The target was a segment of human Mucin-6 (MUC6), a gel-forming mucin that helps protect the stomach lining. Its binding site was a largely hydrophobic patch of β-strands, bordered by loops rich in polar and charged residues.

Target sequence: GHCSLEGGSFVTTFDARPYRFHGTCTYILLQSPQLPEDGALMAVYDKSGVSHSETSLVAVVYLSRQDKIVISQDEVVTNNGEAKWLPYKTRNITVFRQTSTHLQMATSFGLELVVQLRPIFQAYVTVGPQFRGQTRGLCGNFNGDTTDDFTTSMGIAEGTASLFVDSWRAGNCPAALERETDPCS

Starting design, an 85-residue minibinder: SMKRIRVYIEVEGDPEKIEEAALKIEEIAKELGVEIFVFVREEDGKTVVVILVEGDEEKVKEFVERVREILKELGAKVEVEEEEL

Co-folded model of the target and the binder:
Amino acid sequence: GHCSLEGGSFVTTFDARPYRFHGTCTYILLQSPQLPEDGALMAVYDKSGVSHSETSLVAVVYLSRQDKIVISQDEVVTNNGEAKWLPYKTRNITVFRQTSTHLQMATSFGLELVVQLRPIFQAYVTVGPQFRGQTRGLCGNFNGDTTDDFTTSMGIAEGTASLFVDSWRAGNCPAALERETDPCS
Amino acid sequence: SMKRIRVYIEVEGDPEKIEEAALKIEEIAKELGVEIFVFVREEDGKTVVVILVEGDEEKVKEFVERVREILKELGAKVEVEEEEL
């Protein structure tokens, strides 16, 4: 299964359903019982600096009980807040430079992440067949049916990307200083 | 010295009440300057909310105490685990 996060906040799910959203929070890309130690893959979006409220990916976070691996737009990789030299290896995870412009996180549990650092910060998530039907988050449920890929964190299938994306917020969201009447919930 | 800790708070109860409390809990996190992640998952047919909080030990402990109070008032079952970083 493949999920992509491309420029302009475009997402394509594991079931190949494309969508776009505008948001400035941390969102859950992927949760699954196949990820050890309560693992979750998350994406951080912020304003792109281009007008019209556009947002873009600025970091990808893999979080478990043992690790908090952050790969950020500034090309720094940290685990639990400490900067790491590449290649970086834990028991189950290896992060290494794939090319001059791409980093890869490979795992023993069927998750693979490739991050393009330049010219645009983008991410590509690959999961093995054991994840089929067992995923939740912005990358969808991986069940071969695109009609329910917009399933919220409460299990409700939505027809619009905005309600679906809002339900998968996982982190502290910046205050909406520019739009007091337009909360991100 | 300022020691950082990570605490997991697992919550079982009425999903609608827990969702309302999550917004208040996020406000408390902002007030105390701690970082939180809130996850919703299902275990054995029950909705479980997991609140991971990370930050300065003293502030995290205050966060946990205040959150326990809110969740107790809602009748939620709460389990707490501390992790060393």
């Amino acid at each position: 299964g493949h999920c992509s996060l491309e420029g302009g906040s475009f997402v394509t799910t594991f079931d190949a359903r494309p969508y776009r959203f505008h948001g400035t929070c941390t969102y859950i890309l992927l949760q699954s019982p196949q990820l050890p130690e309560d693992g979750a893959l998350m994406a951080v979006y912020d304003k792109s600096g281009v007008s019209h409220s556009e947002t873009s990916l600025v970091a990808v976070v893999y979080l478990s009980r043992q690790d908090k691996i952050v790969i950020s737009q500034d090309e720094v990789v940290t685990n639990n807040g400490e900067a790491k030299w590449l290649p970086y290896k834990t028991r189950n995870i290896t992060v290494f430079r794939q090319t001059s412009t791409h980093l890869q996180m490979a795992t023993s549990f069927g998750l693979e992440l490739v991050v393009q650092l330049r010219p645009i910060f983008q991410a590509y998530v690959t999961v093995g067949p054991q994840f089929r039907g067992q995923t939740r988050g912005l990358c969808g449920n991986f069940n071969g049916d695109t009609t329910d890929d917009f399933t919220t964190s409460m299990g409700i299938a939505e027809g619009t990307a905005s309600l679906f994306v809002d339900s998968w917020r996982a982190g502290n969201c910046p205050a909406a200083l520019e739009r007091e009447t337009d909360p991100c919930s | 010295s300022m020691k950082r800790i990570r605490v997991y708070i697992e919550v079982e109860g009425d999903p609608e009440k827990i969702e309302e409390a999550a917004l208040k809990i996020e406000e408390i996190a902002k007030e105390l300057g701690v970082e939180i992640f809130v996850f919703v998952r299902e275990e054995d047919g029950k909705t479980v909310v997991v609140i991971l909080v990370e930050g300065d030990e003293e502030k995290v402990k205050e966060f946990v105490e205040r959150v326990r109070e809110i969740l107790k008032e809602l009748g939620a079952k709460v389990e707490v685990e501390e992790e060393e970083l």

All structures and outcomes described here were computed, and none was tested at the bench.

The binder initially met the site mainly through its β-sheet. On its second strand, F37 lay against target T26, M42 and K68, F39 covered target I28 and L63, and V38 made a backbone-to-backbone hydrogen bond with target A170. Binder L52, on the third strand, also touched target L63. Around this core, binder glutamates formed salt bridges with target R65 and K68, and binder R41 paired with target D38.

Trial 1 combined E35D and I36V on the second strand with V48T on the third, and computed binding stayed about level. Binder E35 had formed a salt bridge with target K68, I36 had grazed the target's A170–N172 loop, and V48 had made no lasting contact. The variant could not be placed reliably on the target, so its new contacts were unknown. The starting sequence remained the working design.

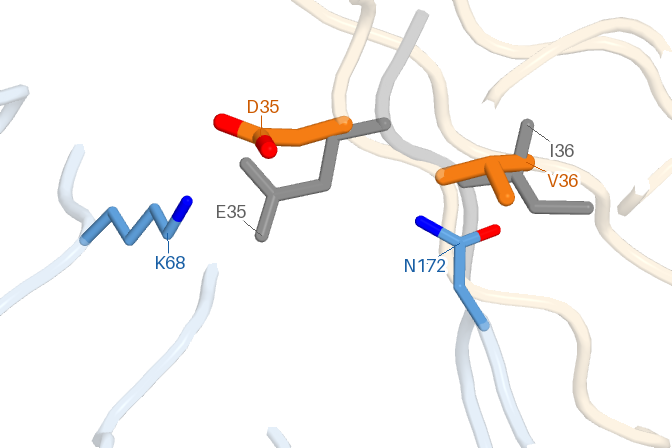
Binder replacements I36V and E35D near target K68 and N172, with old side chains in gray, new ones in orange and target residues in blue. Each close-up shows one of several predicted models, with close polar atoms joined by dashes; some don't hold up in repeat predictions, and the text doesn't count them.

Trial 2 made I36H and V40N, both on the second strand, and the predicted effect was neutral. Histidine skimmed the same target loop as isoleucine, while the backbone hydrogen bond of binder position 40 moved from target R136 to Q31. Binder L23 gained contacts with target A176, L177 and E180, but Y8 and E10 lost their hold on target R65. These changes may have cancelled out, and neither replacement was kept.

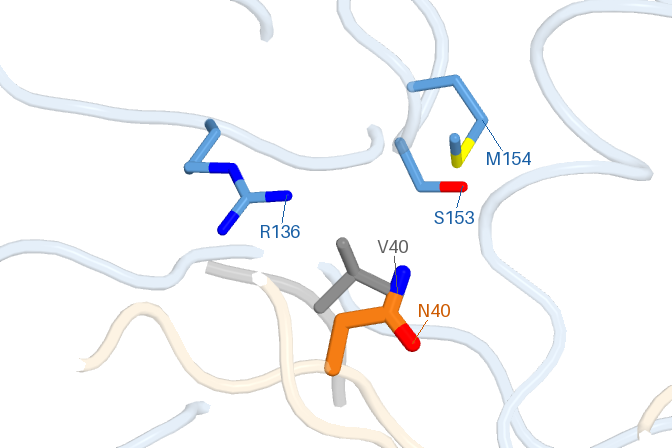
Binder V40N with target R136, S153 and M154.

Trial 3 paired I36V with V40Y and slightly outperformed the working design in silico. Binder V36 only brushed target N172. At position 40, the backbone bond switched from target R136 to Q31, and the tyrosine settled against target S153 and M154. The added packing may have helped, although neither replacement was tested alone. Both were carried forward.

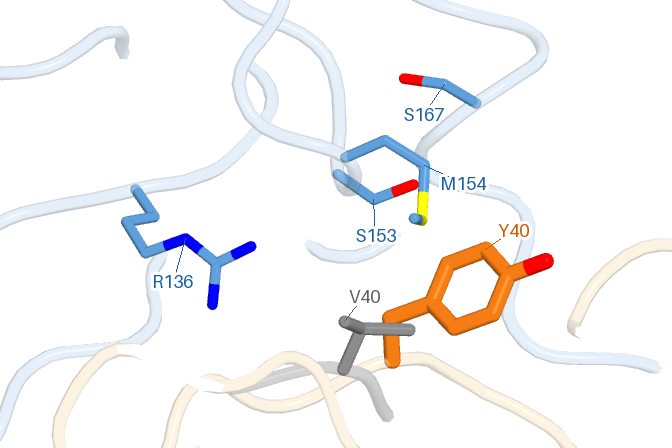
Binder V40Y with target R136, S153, M154 and S167.

Trial 4 introduced E84N near the binder's C-terminus and left computed binding essentially unchanged. Neither side chain at this loop position engaged the target steadily. Elsewhere, binder R41 and L85 stopped resting against target D38 and N80, respectively, at no evident cost. The replacement was dropped.

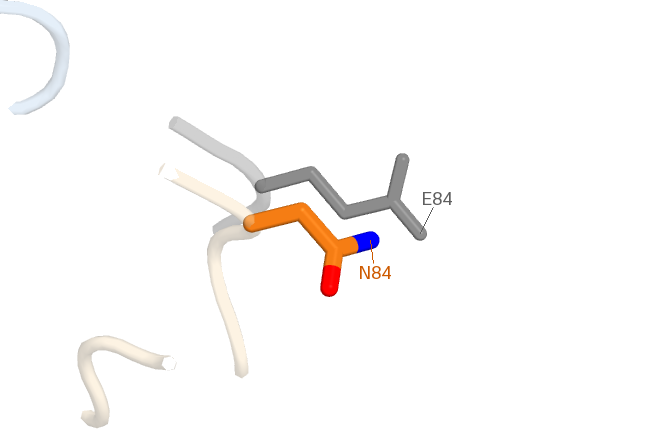
Binder E84N, with no target residue near enough to draw.

Trial 5 made the single replacement Y40I, and computed binding went up. Isoleucine preserved the backbone bond to target Q31 and the contact with S153, but gave up tyrosine's contact with M154, so the contacts did not explain the gain. One possibility is that a smaller side chain fitted this part of the strand more comfortably than a ring. I40 entered the working design.

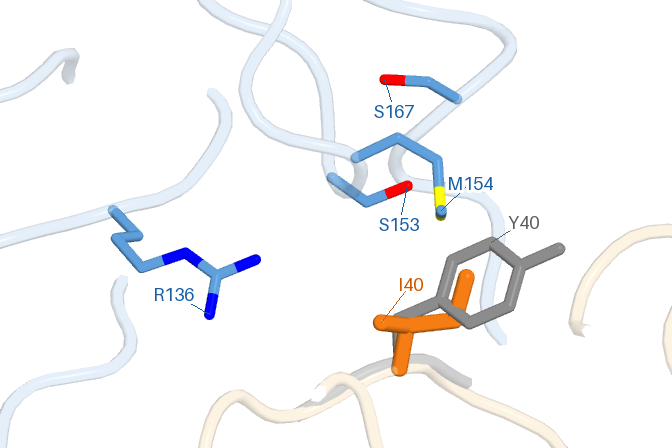
Binder Y40I with target R136, S153, M154 and S167.

Trial 6 combined I40V with V50T on the third strand, giving a design expected to be a weaker binder. V40 lost the contact with target S153, and its backbone bond returned to target R136. Binder Y8 also lost its hydrogen bond to target S64, although the first helix gained contacts. Position 50 had no steady target contact in either form, so any harm from the polar threonine was probably indirect. The two effects could not be separated, and both replacements were discarded.

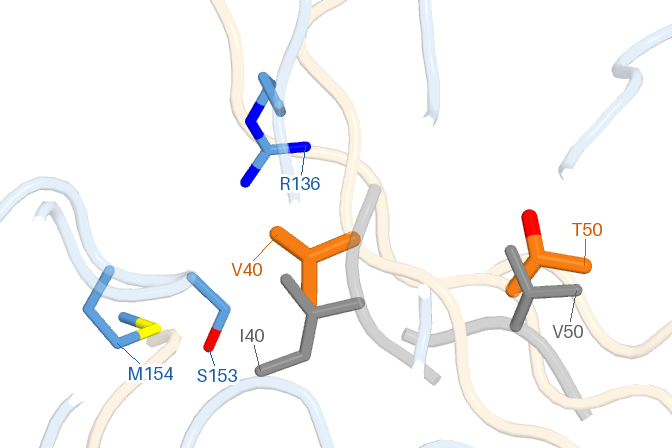
Binder I40V and V50T with target R136, S153 and M154.

Trial 7 made R6D on the first strand and T47K on the third, and the predicted effect was strongly negative. Binder R6 had hydrogen-bonded to target N80 and the backbone of S64 and R65, while T47 had leaned on target M154. No dependable binding arrangement emerged for the variant. A short, negative aspartate cannot donate arginine's hydrogen bonds, which offered a plausible cause, but the lysine might also have contributed. The working design was retained.

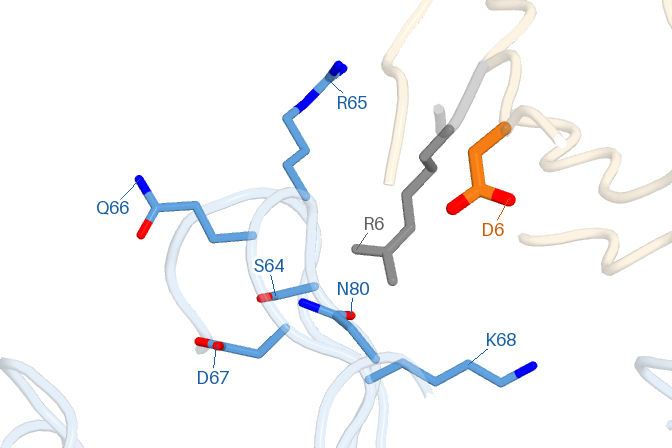
Binder R6D with target S64, R65, Q66, D67, K68 and N80.

Trial 8 brought together F39W, I40V and L52V and roughly matched the working design in silico. Binder F39 had touched target I28 and A170, whereas tryptophan touched I28, M42 and L63. V52 still reached target L63, and V40 again bonded to target R136. The binder shifted as a whole, with its R4 taking over target N80 from R6 and its Y8 leaving target S64 and R65. This apparently even exchange was not adopted.

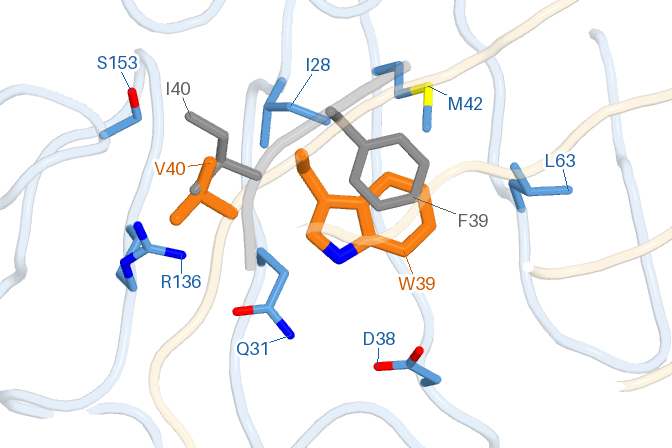
Binder F39W and I40V with target I28, Q31, M42, L63, R136 and S153.

Trial 9 paired F37Y with I40V and was superior by the score. Binder Y37 kept the ring's contacts with target T26 and M42 and added A170. This time V40 held both the backbone bond to target Q31 and the contact with S153, suggesting that valine's behavior depended on the surrounding sequence. The broader aromatic contact may have helped, but the gain belonged to the pair, and both were kept.

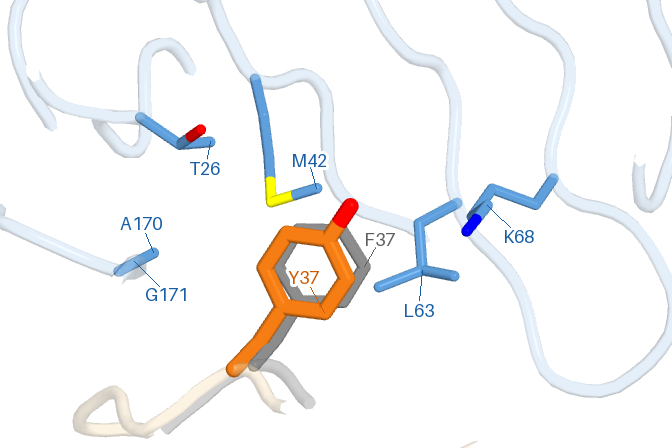
Binder F37Y with target T26, M42, L63, K68, A170 and G171.

Trial 10 made Y37F and L52F, and computed binding went down sharply. The ring at binder position 37 left target T26 and A170 for L63 and K68, while staying on M42. F52 extended beyond target L63 to S64 and R65, and binder Y8 traded its bond to the S64 backbone for bonds to target D38 and R65. The new ring at 52 may have disturbed how the sheet met this loop, though its effect was not isolated. Neither replacement survived.

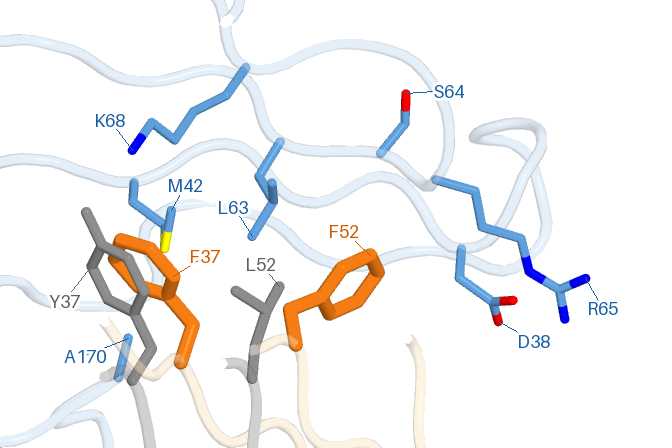
Binder Y37F and L52F with target M42, L63, S64, R65, K68 and A170.

Trial 11 combined Y8W on the first strand with Y37F, and the predicted effect was positive. Tryptophan gave up tyrosine's hydrogen bond to the target S64 backbone but spread across target L63, S64 and R65, perhaps burying enough surface to compensate. Binder F37 kept the contacts of Y37 with target T26, M42 and A170, so the hydroxyl appeared dispensable here. Both replacements joined the working design.

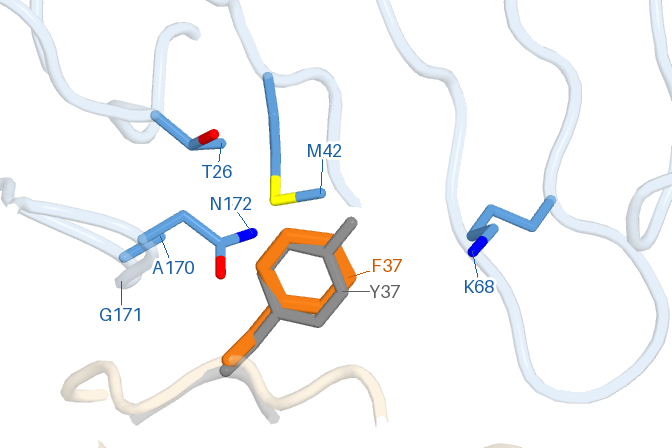
Binder Y37F with target T26, M42, K68, A170, G171 and N172.

Trial 12 introduced V40I, E43R and L52W, and the result was expected to be a stronger binder. I40 made the same contacts as valine. On the second strand, E43 had lacked a steady partner, whereas arginine formed a salt bridge with target D38, despite lying near the positive target R65. W52 added target K68 to leucine's contact with L63, while binder E54 lost its salt bridge to that lysine. Both the new charge pair and the larger ring could have contributed, and all three replacements were carried forward.

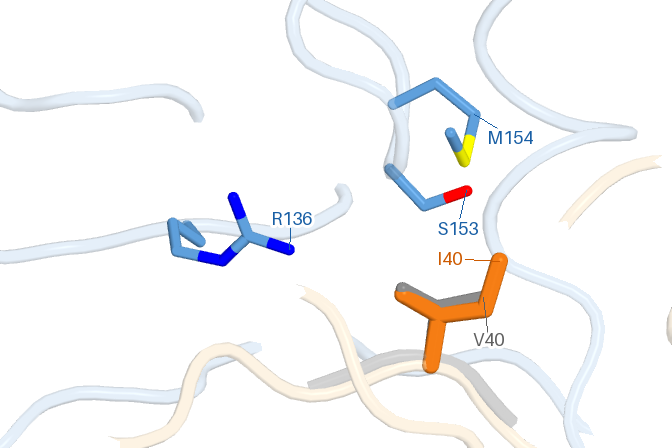
Binder V40I with target R136, S153 and M154.

Trial 13 made W8Y, E26Y and F39Y, with little change in computed binding. On the first helix, E26 had touched target N172, and tyrosine added packing and a hydrogen bond to the backbone of target G171. Binder Y8 recovered its bond to target S64 but lost the contact with D38, and Y39 no longer reached target L63. Gains and losses seemed to balance, and the working design stood.

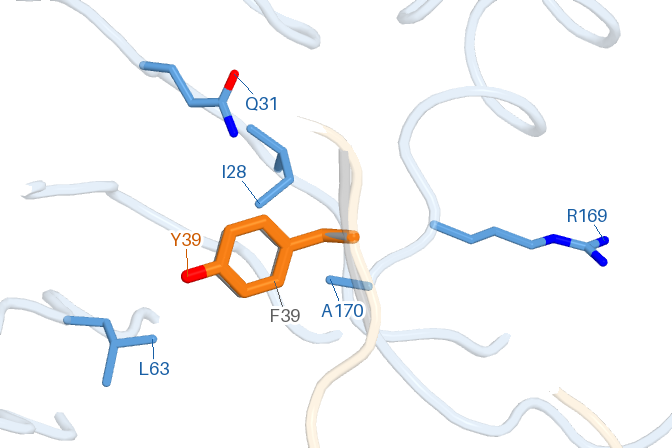
Binder F39Y with target I28, Q31, L63, R169 and A170.

Trial 14 tested I40E alone and was about equal by the score. Glutamate kept the backbone bond to target Q31 and the packing against S153, adding a hydrogen bond to that serine. The position therefore seemed to require neither a hydrophobic nor a β-branched side chain. Isoleucine stayed.

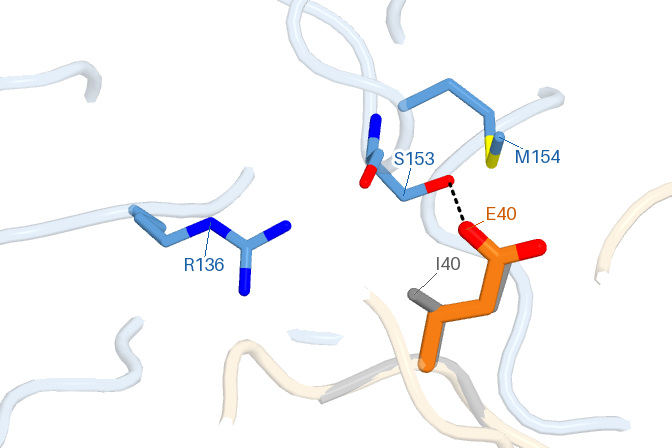
Binder I40E with target R136, S153 and M154.

Trial 15 paired E26Y with F37Y, and the predicted effect was negligible. Binder Y26 again bonded to the backbone of target G171, while Y37 gained a hydrogen bond to target K68 and lost contact with T26. New hydrogen bonds often merely replace bonds to water, which may explain why these brought no benefit. The pair was set aside.

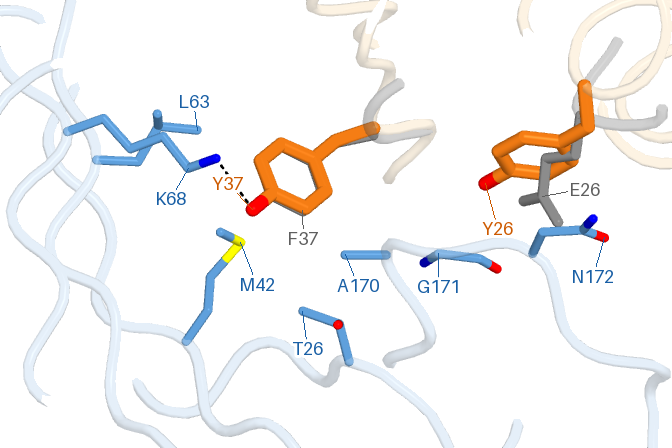
Binder F37Y and E26Y with target T26, M42, L63, K68, G171 and N172.

Trial 16 made T47L and performed on a par with the working design in silico. Leucine rested on target M154 as threonine had, and a few contacts changed elsewhere, including the loss of binder F37's contact with target L63. Extra hydrophobic bulk apparently offered little here, and T47 was retained.

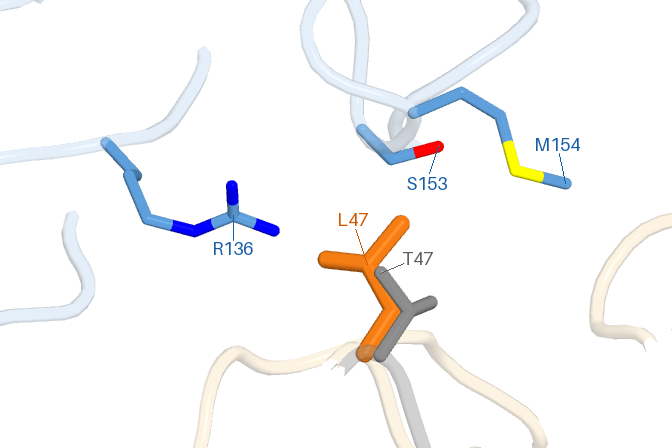
Binder T47L with target R136, S153 and M154.

Trial 17 combined F39Y with R43E, and computed binding held roughly steady. Binder Y39 added target M42 to the ring's contacts with I28, L63 and A170. E43 lost the salt bridge to target D38, but also removed arginine's close approach to target R65. Either the replacements offset each other or each mattered little, and neither was kept.

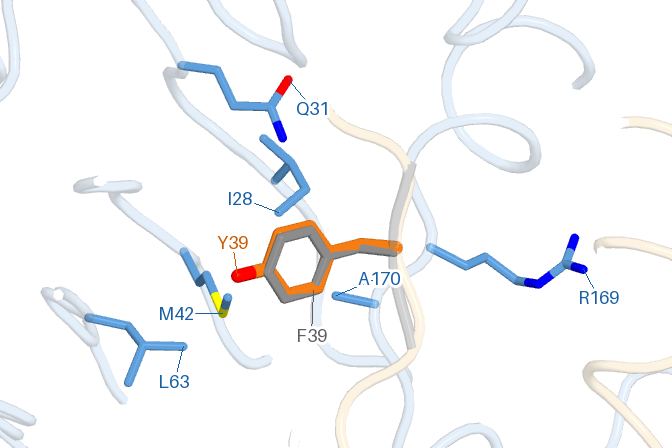
Binder F39Y with target I28, Q31, M42, L63, R169 and A170.

The best design overall came from trial 12. It differed from the start by Y8W, I36V, V40I, E43R and L52W, had a confidently modelled interface, and was expected to be a far stronger binder.

Final design: SMKRIRVWIEVEGDPEKIEEAALKIEEIAKELGVEVFVFIRERDGKTVVVIWVEGDEEKVKEFVERVREILKELGAKVEVEEEEL

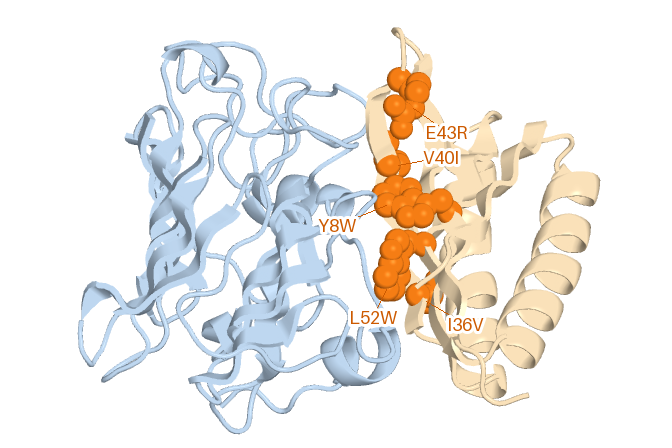
The final complex, with the target in pale blue, the binder in pale orange and side chains that differ from the start as orange spheres.

Against this target, the predictions favored a β-sheet with aromatic side chains at binder positions 37 and 39, covering target T26, I28, M42 and L63. Phenylalanine sufficed at both, and tyrosine was tolerated. Tryptophans at binder positions 8 and 52, each introduced alongside other replacements, packed against target R65 and K68, respectively. The backbones of binder positions 38 and 40 bonded to target A170 and Q31, with isoleucine or glutamate serving about equally at 40 and tyrosine less well than isoleucine. At the rim, the favored design offered R6 to target N80, arginines to target D38, and E10, E81 and E35 to target R65 and K68.

The predictions argued against R6D with T47K, L52F with Y37F and, less strongly, I40V with V50T. They gave no clear reward for extra hydrogen bonds at the edge of the site or for more bulk at binder position 47.